# Antibody variants against a Laceyella carboxypeptidase regulatory-like domain

The surface this antibody Fv covers is part strand and part loop. The strands present leucine and methionine alongside charged side chains, while the loops are rich in proline and acidic residues. They belong to the target, a carboxypeptidase regulatory-like domain-containing protein from Laceyella. Every structure and binding outcome here is a computed prediction, and none comes from an assay.

Target sequence: MNLTRFSSFFLSLLSISMLVSAGCNNLSGDAPNPQPGQRITVTGTVVDTDGHPIAQVLVMPEPADDKSGPIPEIAVYTDAEGRFSWTVPPGTYDFVFRKPGYALHKERVQAIPGKQAPHLRVQLKPN

Starting antibody: VH: QVQLVQSGAEVKKPGASVKVSCKAFGYSFTRYYMQWVRQAPGQGLEWVGWIYNGNGETNYAQKFQGRVTMTRDTSISTAYMELSRLRSDDTAVYYCARPRRTYSAMGIWGQGTMVTVSS VL: DIQMTQSPSSVSASVGDRVTIACRASESIDVILNWYQQRPGKAPQLLIYAYFMLQSGVPSRFSGSGSGTDFTLTINSLQPEDFATYYCQQGRKIPTTFGGGTKLEIK

Folding the sequences together gives this model.
């Protein structure tokens, strides 16, 4: 159910959550999370060692503290310009960046209500 | 130490009900779902449903809808699964499991509760 | 419901061997594929989540790969403790579903 995908445009799916609409039982949407409260959008750009954007990098938030509730169960990838956007509950996260051919990279992020959202600039190194 | 401790084995007759408990230790109970999975003897794993311990919301596999009730008591960090109108093919080990906050991966499992339904 | 098909259903192997186990979903599950090990008489234990991420405490001889519908668990240099049953599980859609299992036995 309930709930965010990819790009900005998953906004429309989440606005339906005015009811906590578990009635549809999910989607993958149906993702599933009665996650009350504020969400924080983390953005960033992923580049190689020459500064060129890397598309199709999988971006995954791993909770690094015990303060968040469940995280939306979606896959987020960088676009052709290497950009990504992830909306998460408040908390501390290790954002993991994976693409075959590159070393796995992690970036620690604090998602804090009321502060300007983080914008990451990430460089992946080849294996 | 994070762990889940389940109630002991049960033997029931067809038509009865069983309520299995799952007590959580060592973590913030209300920030996680609790999932329930069963395994009939010699068989694979079958999802029964989940409860979000924060607000009590549930979701059940369709084959159990109408026969299963999942609840929790946050004051003692305990989740419950009750299955009614038991039949012999409900004989299984019932597990509670705490999923990760990501990917529905069940990272912590209870020890299992054997429920035997025989006439 | 998303059907998860594991193959082989059983495999015999020796300590030191490399084994691969396949899991196929009936529709795309993106990256939301998890692997479990179950020893006889014990609860399952999570090995890998999000198809490639090792759970804490899992030895590096376990690895996962794939995407979309086709996923593989690889065990390099088998150890005696690896002889168990392995299950895949998709977490993309409710109901979450498991593969039928692959029993790994000592040759």
């Amino acid at each position: 159910m309930n709930l965010t995908r990819f790009s900005s445009f998953f906004l429309s799916l989440l606005s339906i959550s005015m009811l906590v609409s578990a009635g549809c039982n999910n989607l993958s949407g149906d993702a599933p999370n009665p996650q009350p409260g504020q969400r924080i959008t983390v953005t960033g750009t992923v580049v190689d060692t020459d500064g060129h954007p890397i598309a199709q990098v999988l971006v995954m938030p791993e909770p690094a503290d015990d303060k968040s509730g469940p995280i939306p169960e979606i896959a987020v990838y960088t676009d052709a310009e290497g950009r990504f956007s992830w909306t998460v509950p408040p908390g501390t996260y290790d954002f993991v960046f994976r693409k075959p051919g590159y070393a796995l990279h992690k970036e620690r992020v604090q998602a804090i209500p009321g502060k300007q959202a983080p914008h990451l600039r990430v460089q992946l190194k080849p294996n | 130490q994070v762990q889940l401790v389940q109630s002991g084995a049960e033997v029931k007759k067809p038509g009865a009900s069983v309520k299995v408990s799952c007590k959580a230790f060592g973590y913030s109970f209300t920030r996680y779902y609790m999932q329930w999975v069963r395994q009939a003897p010699g068989q694979g794993l079958e999802w029964v449903g989940w409860i979000y311990n924060g607000n009590g919301e549930t979701n059940y596999a369709q084959k159990f809808q109408g026969r299963v009730t999942m609840t929790r008591d946050t004051s003692i960090s305990t989740a419950y699964m009750e299955l009614s109108r038991l039949r012999s093919d409900d004989t299984a080990v019932y597990y509670c499991a705490r999923p990760r906050r990501t990917y529905s991966a069940m990272g912590i499992w209870g020890q299992g509760t054997m429920v035997t339904v025989s006439s | 419901d998303i059907q998860m098909t594991q193959s082989p259903s059983s495999v015999s192997a020796s300590v030191g061997d490399r084994v691969t186990i396949a899991c196929r979903a009936s529709e795309s599950i993106d990256v939301i594929l998890n692997w479990y090990q179950q020893r006889p008489g014990k609860a399952p234990q999570l090995l890998i989540y999000a198809y490639f991420m090792l759970q804490s405490g899992v030895p590096s001889r376990f690895s996962g790969s794939g995407s979309g519908t086709d996923f593989t668990l690889t065990i390099n240099s088998l150890q005696p403790e690896d002889f168990a049953t392995y299950y895949c599980q998709q977490g993309r859609k409710i109901p979450t579903t498991f593969g039928g299992g692959t029993k790994l036995e000592i040759k």

Numbering runs sequentially along each chain rather than following an antibody scheme. Antibody residues are marked heavy-chain or light-chain. Each variant is built on and compared with the current lead, initially the starting antibody.

## Heavy-chain Y52H and Y103R

Before I order heavy-chain Y52H with Y103R, is the pair predicted to hurt binding?

No, it is predicted to help, and this variant becomes the current lead. Heavy-chain Y52 rests against target P70, whereas the histidine finds no steady partner. Heavy-chain position 103 gives up target M60, and its arginine only grazes target S28, G29 and D30. The antibody shifts, bringing light-chain F52 onto target L58 and V96. A positive charge may suit this acidic surface, but the comparison cannot separate the two mutations.

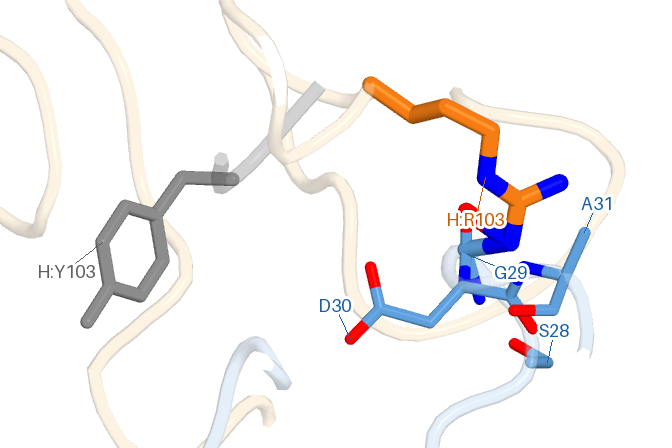
Heavy-chain Y103R, with the old side chain in gray, the new one in orange, and target S28, G29, D30 and A31 in blue. These views use one predicted model apiece and draw its polar contacts as dashes; the description keeps to bonds found in a majority of the models.

## Light-chain I32R

Is the light-chain I32R variant modelled as a stronger binder than the current lead, or a weaker one?

Neither: predicted binding is about the same, so the isoleucine stays. Both side chains lie against target E73, and arginine adds a hydrogen bond to that residue's backbone. The cost of immobilizing and desolvating a long, charged side chain may cancel the benefit.

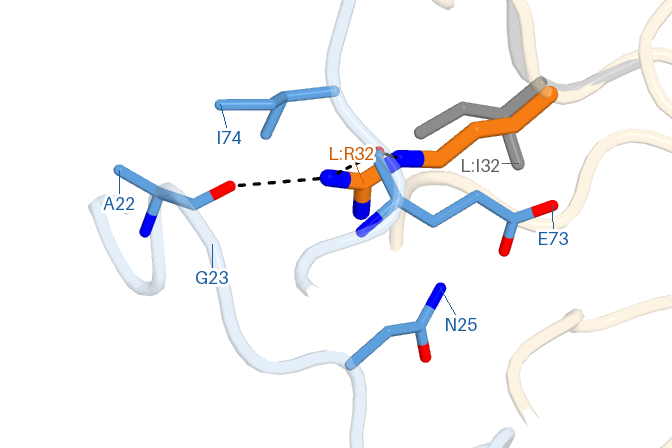
Light-chain I32R, shown with target N25, E73 and I74.

## Heavy-chain R103L and light-chain D30R

If heavy-chain R103L and light-chain D30R went in, would the modelled complex be more or less stable?

Less stable, by prediction, and neither mutation is kept. At heavy-chain position 103, leucine exchanges the arginine's faint contact with target S28, G29 and D30 for packing against target P32 and P70. Light-chain D30 skims target A75 and Y77, while its replacement hydrogen-bonds to the backbone of target N25. The pose moves, and light-chain F52 loses target M60. Either mutation could be responsible, even though each makes new contacts.

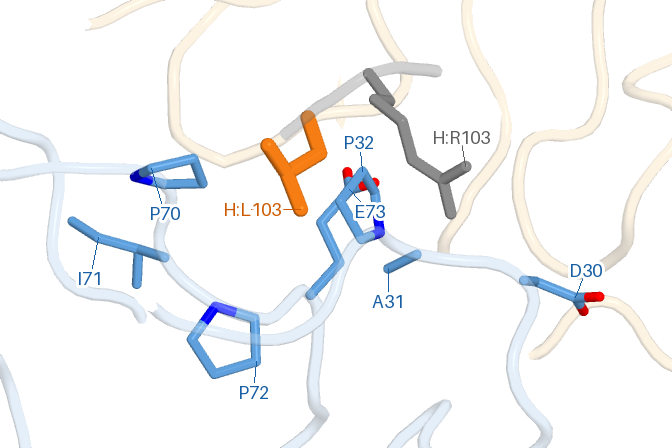
Heavy-chain R103L, shown with target A31, P32, P70 and E73.

## Heavy-chain R103E

Should I expect heavy-chain R103E to hurt binding?

Yes, predicted binding suffers, and the current lead keeps its arginine. The glutamate leaves the loop around target D30 and sits against target E73. This puts two negative charges together, so repulsion is a plausible cause, along with the loss of a positive charge near acidic loops.

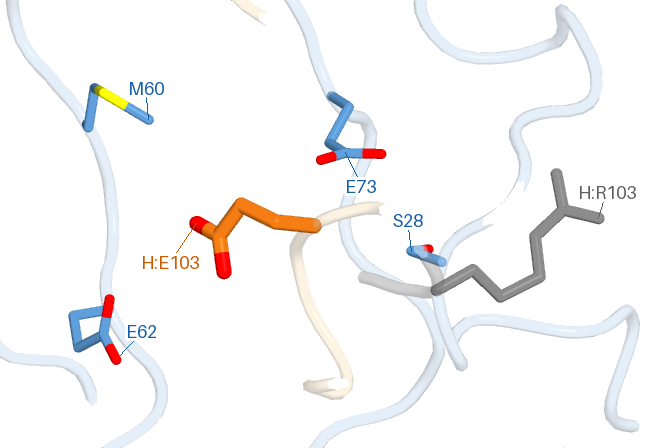
Heavy-chain R103E, shown with target S28, M60, E62 and E73.

## Heavy-chain R31K and light-chain F52D

Which better describes the prediction for heavy-chain R31K with light-chain F52D, a stronger binder or a weaker one?

A weaker predicted binder, so both mutations are dropped. Heavy-chain position 31 moves its hydrogen bond from the backbone of target D66 to that of K67. Light-chain F52 covers target L58, M60, V96, R98 and L104, whereas aspartate makes only a salt bridge to R98. As the antibody resettles, light-chain Y51 also loses target R98. Uncovering a largely hydrophobic patch seems the likeliest cost, although neither mutation is tested alone.

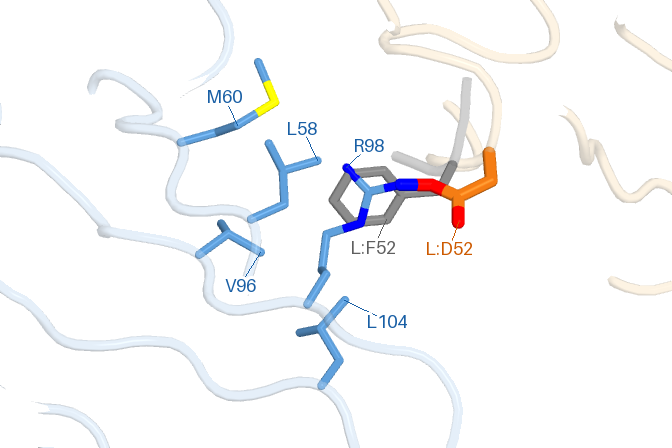
Light-chain F52D, shown with target L58, M60, V96, R98 and L104.

## Heavy-chain R31N and R101L

Would heavy-chain R31N and R101L make the computed complex more or less stable?

It is computed to be more stable, and both mutations enter the current lead. Beforehand, each arginine hydrogen-bonds to the backbone of target D66. Heavy-chain N31 preserves its bond with a shorter, neutral side chain, while heavy-chain L101 instead nestles against target P63 and D66. The pose adjusts, and light-chain M53 meets target M60. Added nonpolar packing may explain the gain, but the credit belongs to the pair.

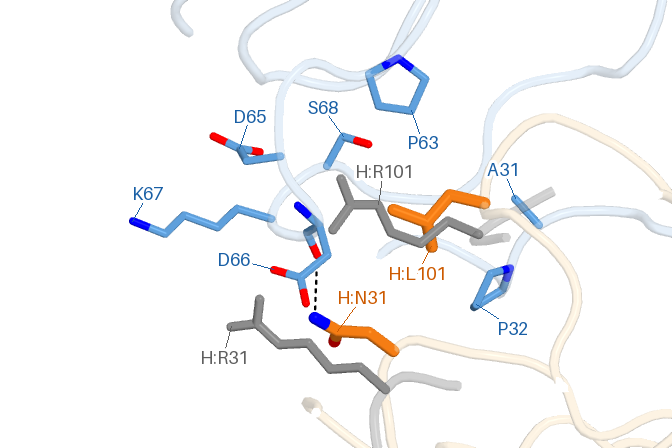
Heavy-chain R101L and R31N, shown with target P63, D65, D66, K67 and S68.

## Heavy-chain S104F

Before heavy-chain S104F goes on the order sheet, is it predicted to harm binding?

Yes, predicted binding suffers badly, and the serine stays. Heavy-chain S104 hydrogen-bonds through its backbone to target E73. Phenylalanine loses that bond and leans on target A31 and P32. In the altered pose, heavy-chain N31, Y32 and L101 all lose target D66. The ring is probably too bulky for this site and displaces the heavy chain.

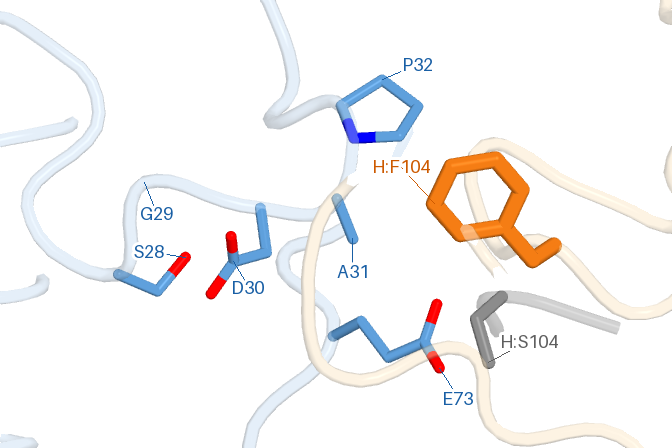
Heavy-chain S104F, shown with target A31, P32 and E73.

## Heavy-chain L101K

Does heavy-chain L101K give a stronger or a weaker predicted binder than the current lead?

Neither; the two are predicted to bind about equally, and leucine is retained. Leucine touches target P63 and D66. Lysine keeps target P63, reaches I71 and hydrogen-bonds to the backbones of D66 and S68. Its hydrocarbon stem may stand in for leucine, while the new bonds perhaps only repay the cost of taking its charge out of water.

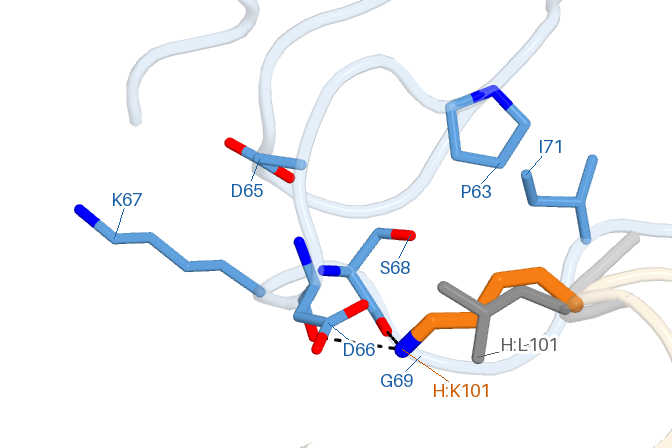
Heavy-chain L101K, shown with target P63, D66, S68 and I71.

## Heavy-chain S104Y and light-chain D30G

With heavy-chain S104Y and light-chain D30G, is the complex expected to be more or less stable?

It is expected to be far less stable, and the variant is set aside. In the current lead, heavy-chain S104 bonds to target E73 and light-chain D30 rests on target A75. The variant cannot be placed reliably on the target, so its contacts are unknown. Crowding at heavy-chain position 104 would fit the phenylalanine result, though the glycine may contribute too.

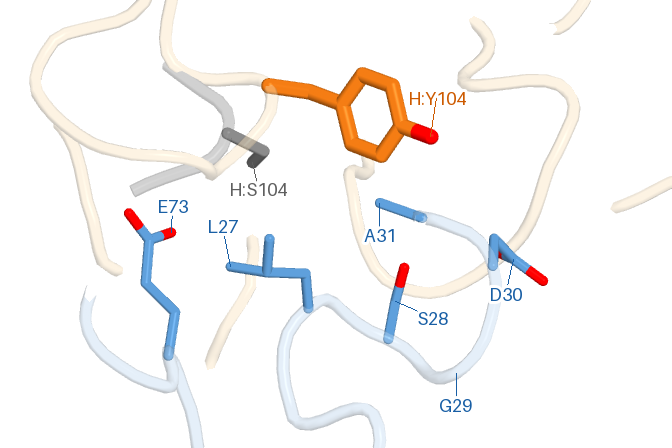
Heavy-chain S104Y, shown with target S28, G29, D30, A31 and E73.

## Heavy-chain L101S

If I order heavy-chain L101S, does predicted binding suffer?

Yes, it is modelled as weaker, so leucine remains. Where leucine presses against target P63 and D66, serine scarcely reaches P63. The antibody moves, and heavy-chain N31 and Y32 also let go of target D66. Since lysine is tolerated here, the position seems to need enough hydrocarbon length to reach the target, even if the tip is charged.

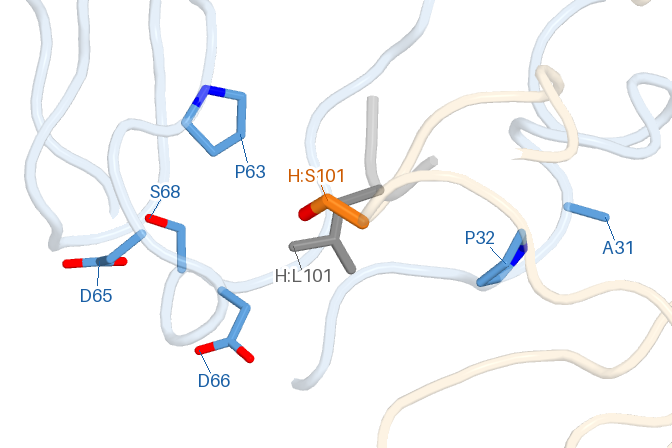
Heavy-chain L101S, shown with target P63, D65, D66 and S68.

## Light-chain Y51A

Is light-chain Y51A predicted to make a stronger binder or a weaker one?

A stronger one in the prediction, and it becomes the current lead. The tyrosine lies against target R98 and hydrogen-bonds to it, while alanine has no lasting target contact. With the accompanying shift, heavy-chain L101 gains target G69 and light-chain F52 loses target L104. These contacts do not readily explain the improvement, though removing the ring may let the antibody settle more comfortably.

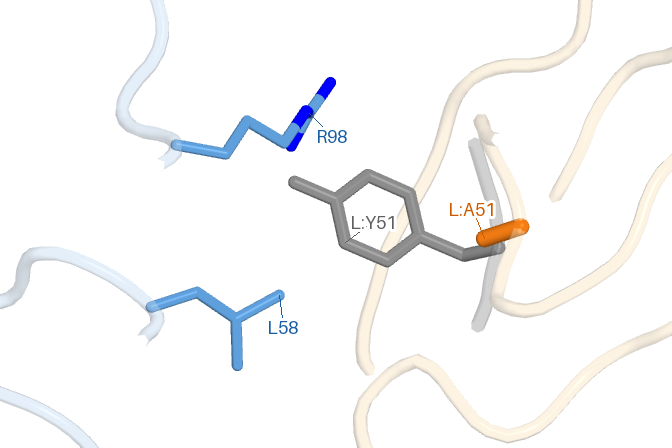
Light-chain Y51A, shown with target L58 and R98.

## Light-chain I32L and Y49N

Would light-chain I32L and Y49N raise or lower the modelled stability of the complex?

Modelled stability falls sharply, and neither is carried forward. At light-chain position 32, leucine keeps the contact with target E73 and adds I74. Light-chain Y49, a framework residue, both touches and hydrogen-bonds to target E62, but the shorter asparagine holds nothing steadily. Elsewhere, heavy-chain N31 and L101 lose target D66. Losing the tyrosine's hold is the more obvious suspect, although the paired mutations leave that unproven.

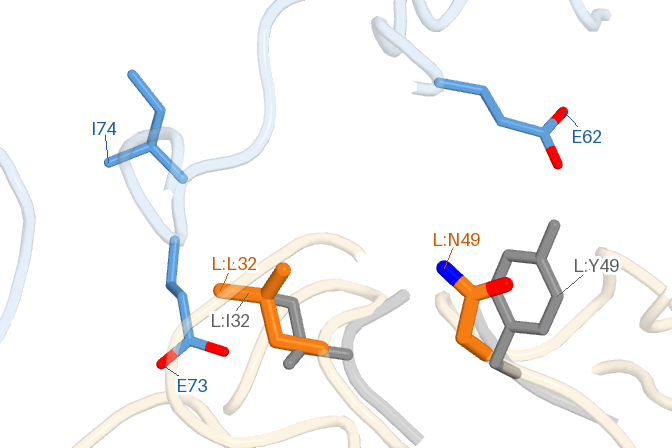
Light-chain I32L and Y49N, shown with target E62, E73 and I74.

## Light-chain R92W and I94E

Before I order light-chain R92W with I94E, should I expect any harm to binding?

Yes, a large predicted loss, so the current lead stands. Neither position has a steady target contact before or after, leaving the result without a direct explanation. The pose does change: light-chain D30 gains target Y77, while heavy-chain Y32 and L101 lose target D66. The mutations may reshape their loop, or their more negative net charge may disfavor an acidic surface.

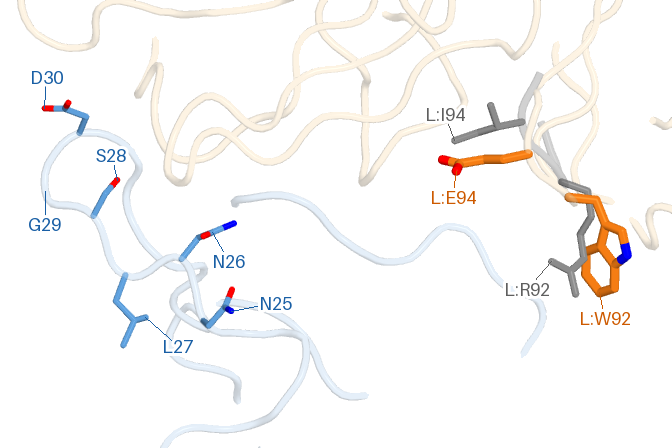
Light-chain R92W and I94E, shown with target residues N25 through D30.

## Heavy-chain H52Y

Compared with the current lead, is heavy-chain H52Y a stronger or a weaker binder in the model?

It is predicted to be stronger and becomes the current lead. Histidine only brushes target P70, whereas the restored starting tyrosine sits against it, a common pairing of aromatic ring and proline. This suggests that heavy-chain Y103R drove the gain it earlier shared with Y52H, although the surrounding antibody has since changed.

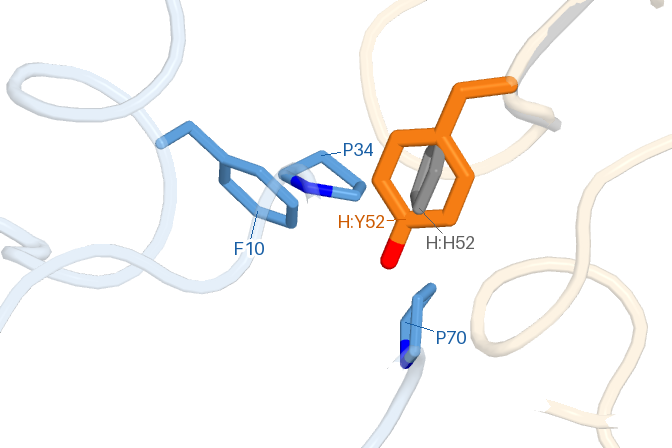
Heavy-chain H52Y, shown with target F10, P34 and P70.

## What this target wants from a binder

The best design overall carries heavy-chain R31N, R101L and Y103R with light-chain Y51A. It is predicted to bind far better than the starting antibody, and its interface is modelled with confidence.

Final antibody: VH: QVQLVQSGAEVKKPGASVKVSCKAFGYSFTNYYMQWVRQAPGQGLEWVGWIYNGNGETNYAQKFQGRVTMTRDTSISTAYMELSRLRSDDTAVYYCARPRLTRSAMGIWGQGTMVTVSS VL: DIQMTQSPSSVSASVGDRVTIACRASESIDVILNWYQQRPGKAPQLLIYAAFMLQSGVPSRFSGSGSGTDFTLTINSLQPEDFATYYCQQGRKIPTTFGGGTKLEIK

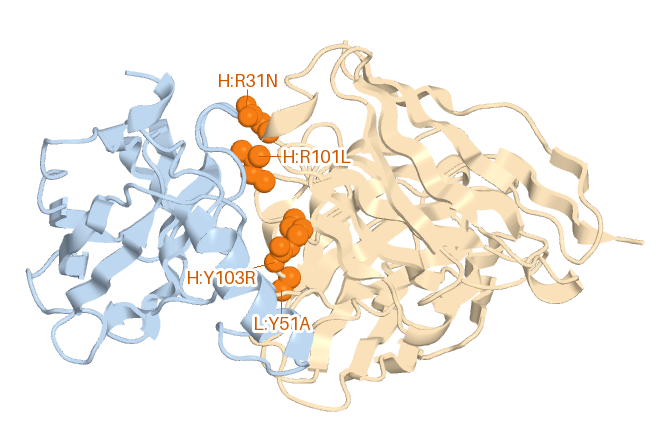
The whole final complex, with the target in pale blue, the antibody in pale orange and side chains that differ from the start as orange spheres.

Along the target loops, the predictions favor leucine or lysine over serine at heavy-chain position 101, and tyrosine over histidine at heavy-chain position 52, against target P70. Heavy-chain N31 supplies a hydrogen bond to the backbone of target D66. Heavy-chain position 103 does best with arginine, while position 104 favors the small serine that bonds to target E73.

On the strands, the favored designs hold target E62 with a salt bridge from heavy-chain R100 and a hydrogen bond from light-chain Y49. Nonpolar light-chain V31, A50, F52 and M53 cover target L58 and M60, and alanine outperforms tyrosine at light-chain position 51.

The predictions argue against aromatic bulk at heavy-chain position 104 and an acid at heavy-chain position 103. Paired mutations also caution against shortening light-chain Y49, putting an acid in place of light-chain F52, or combining light-chain R92W with I94E. Extra hydrogen bonds do not reliably improve predicted binding, so each mutation is best judged by its effect on the whole interface.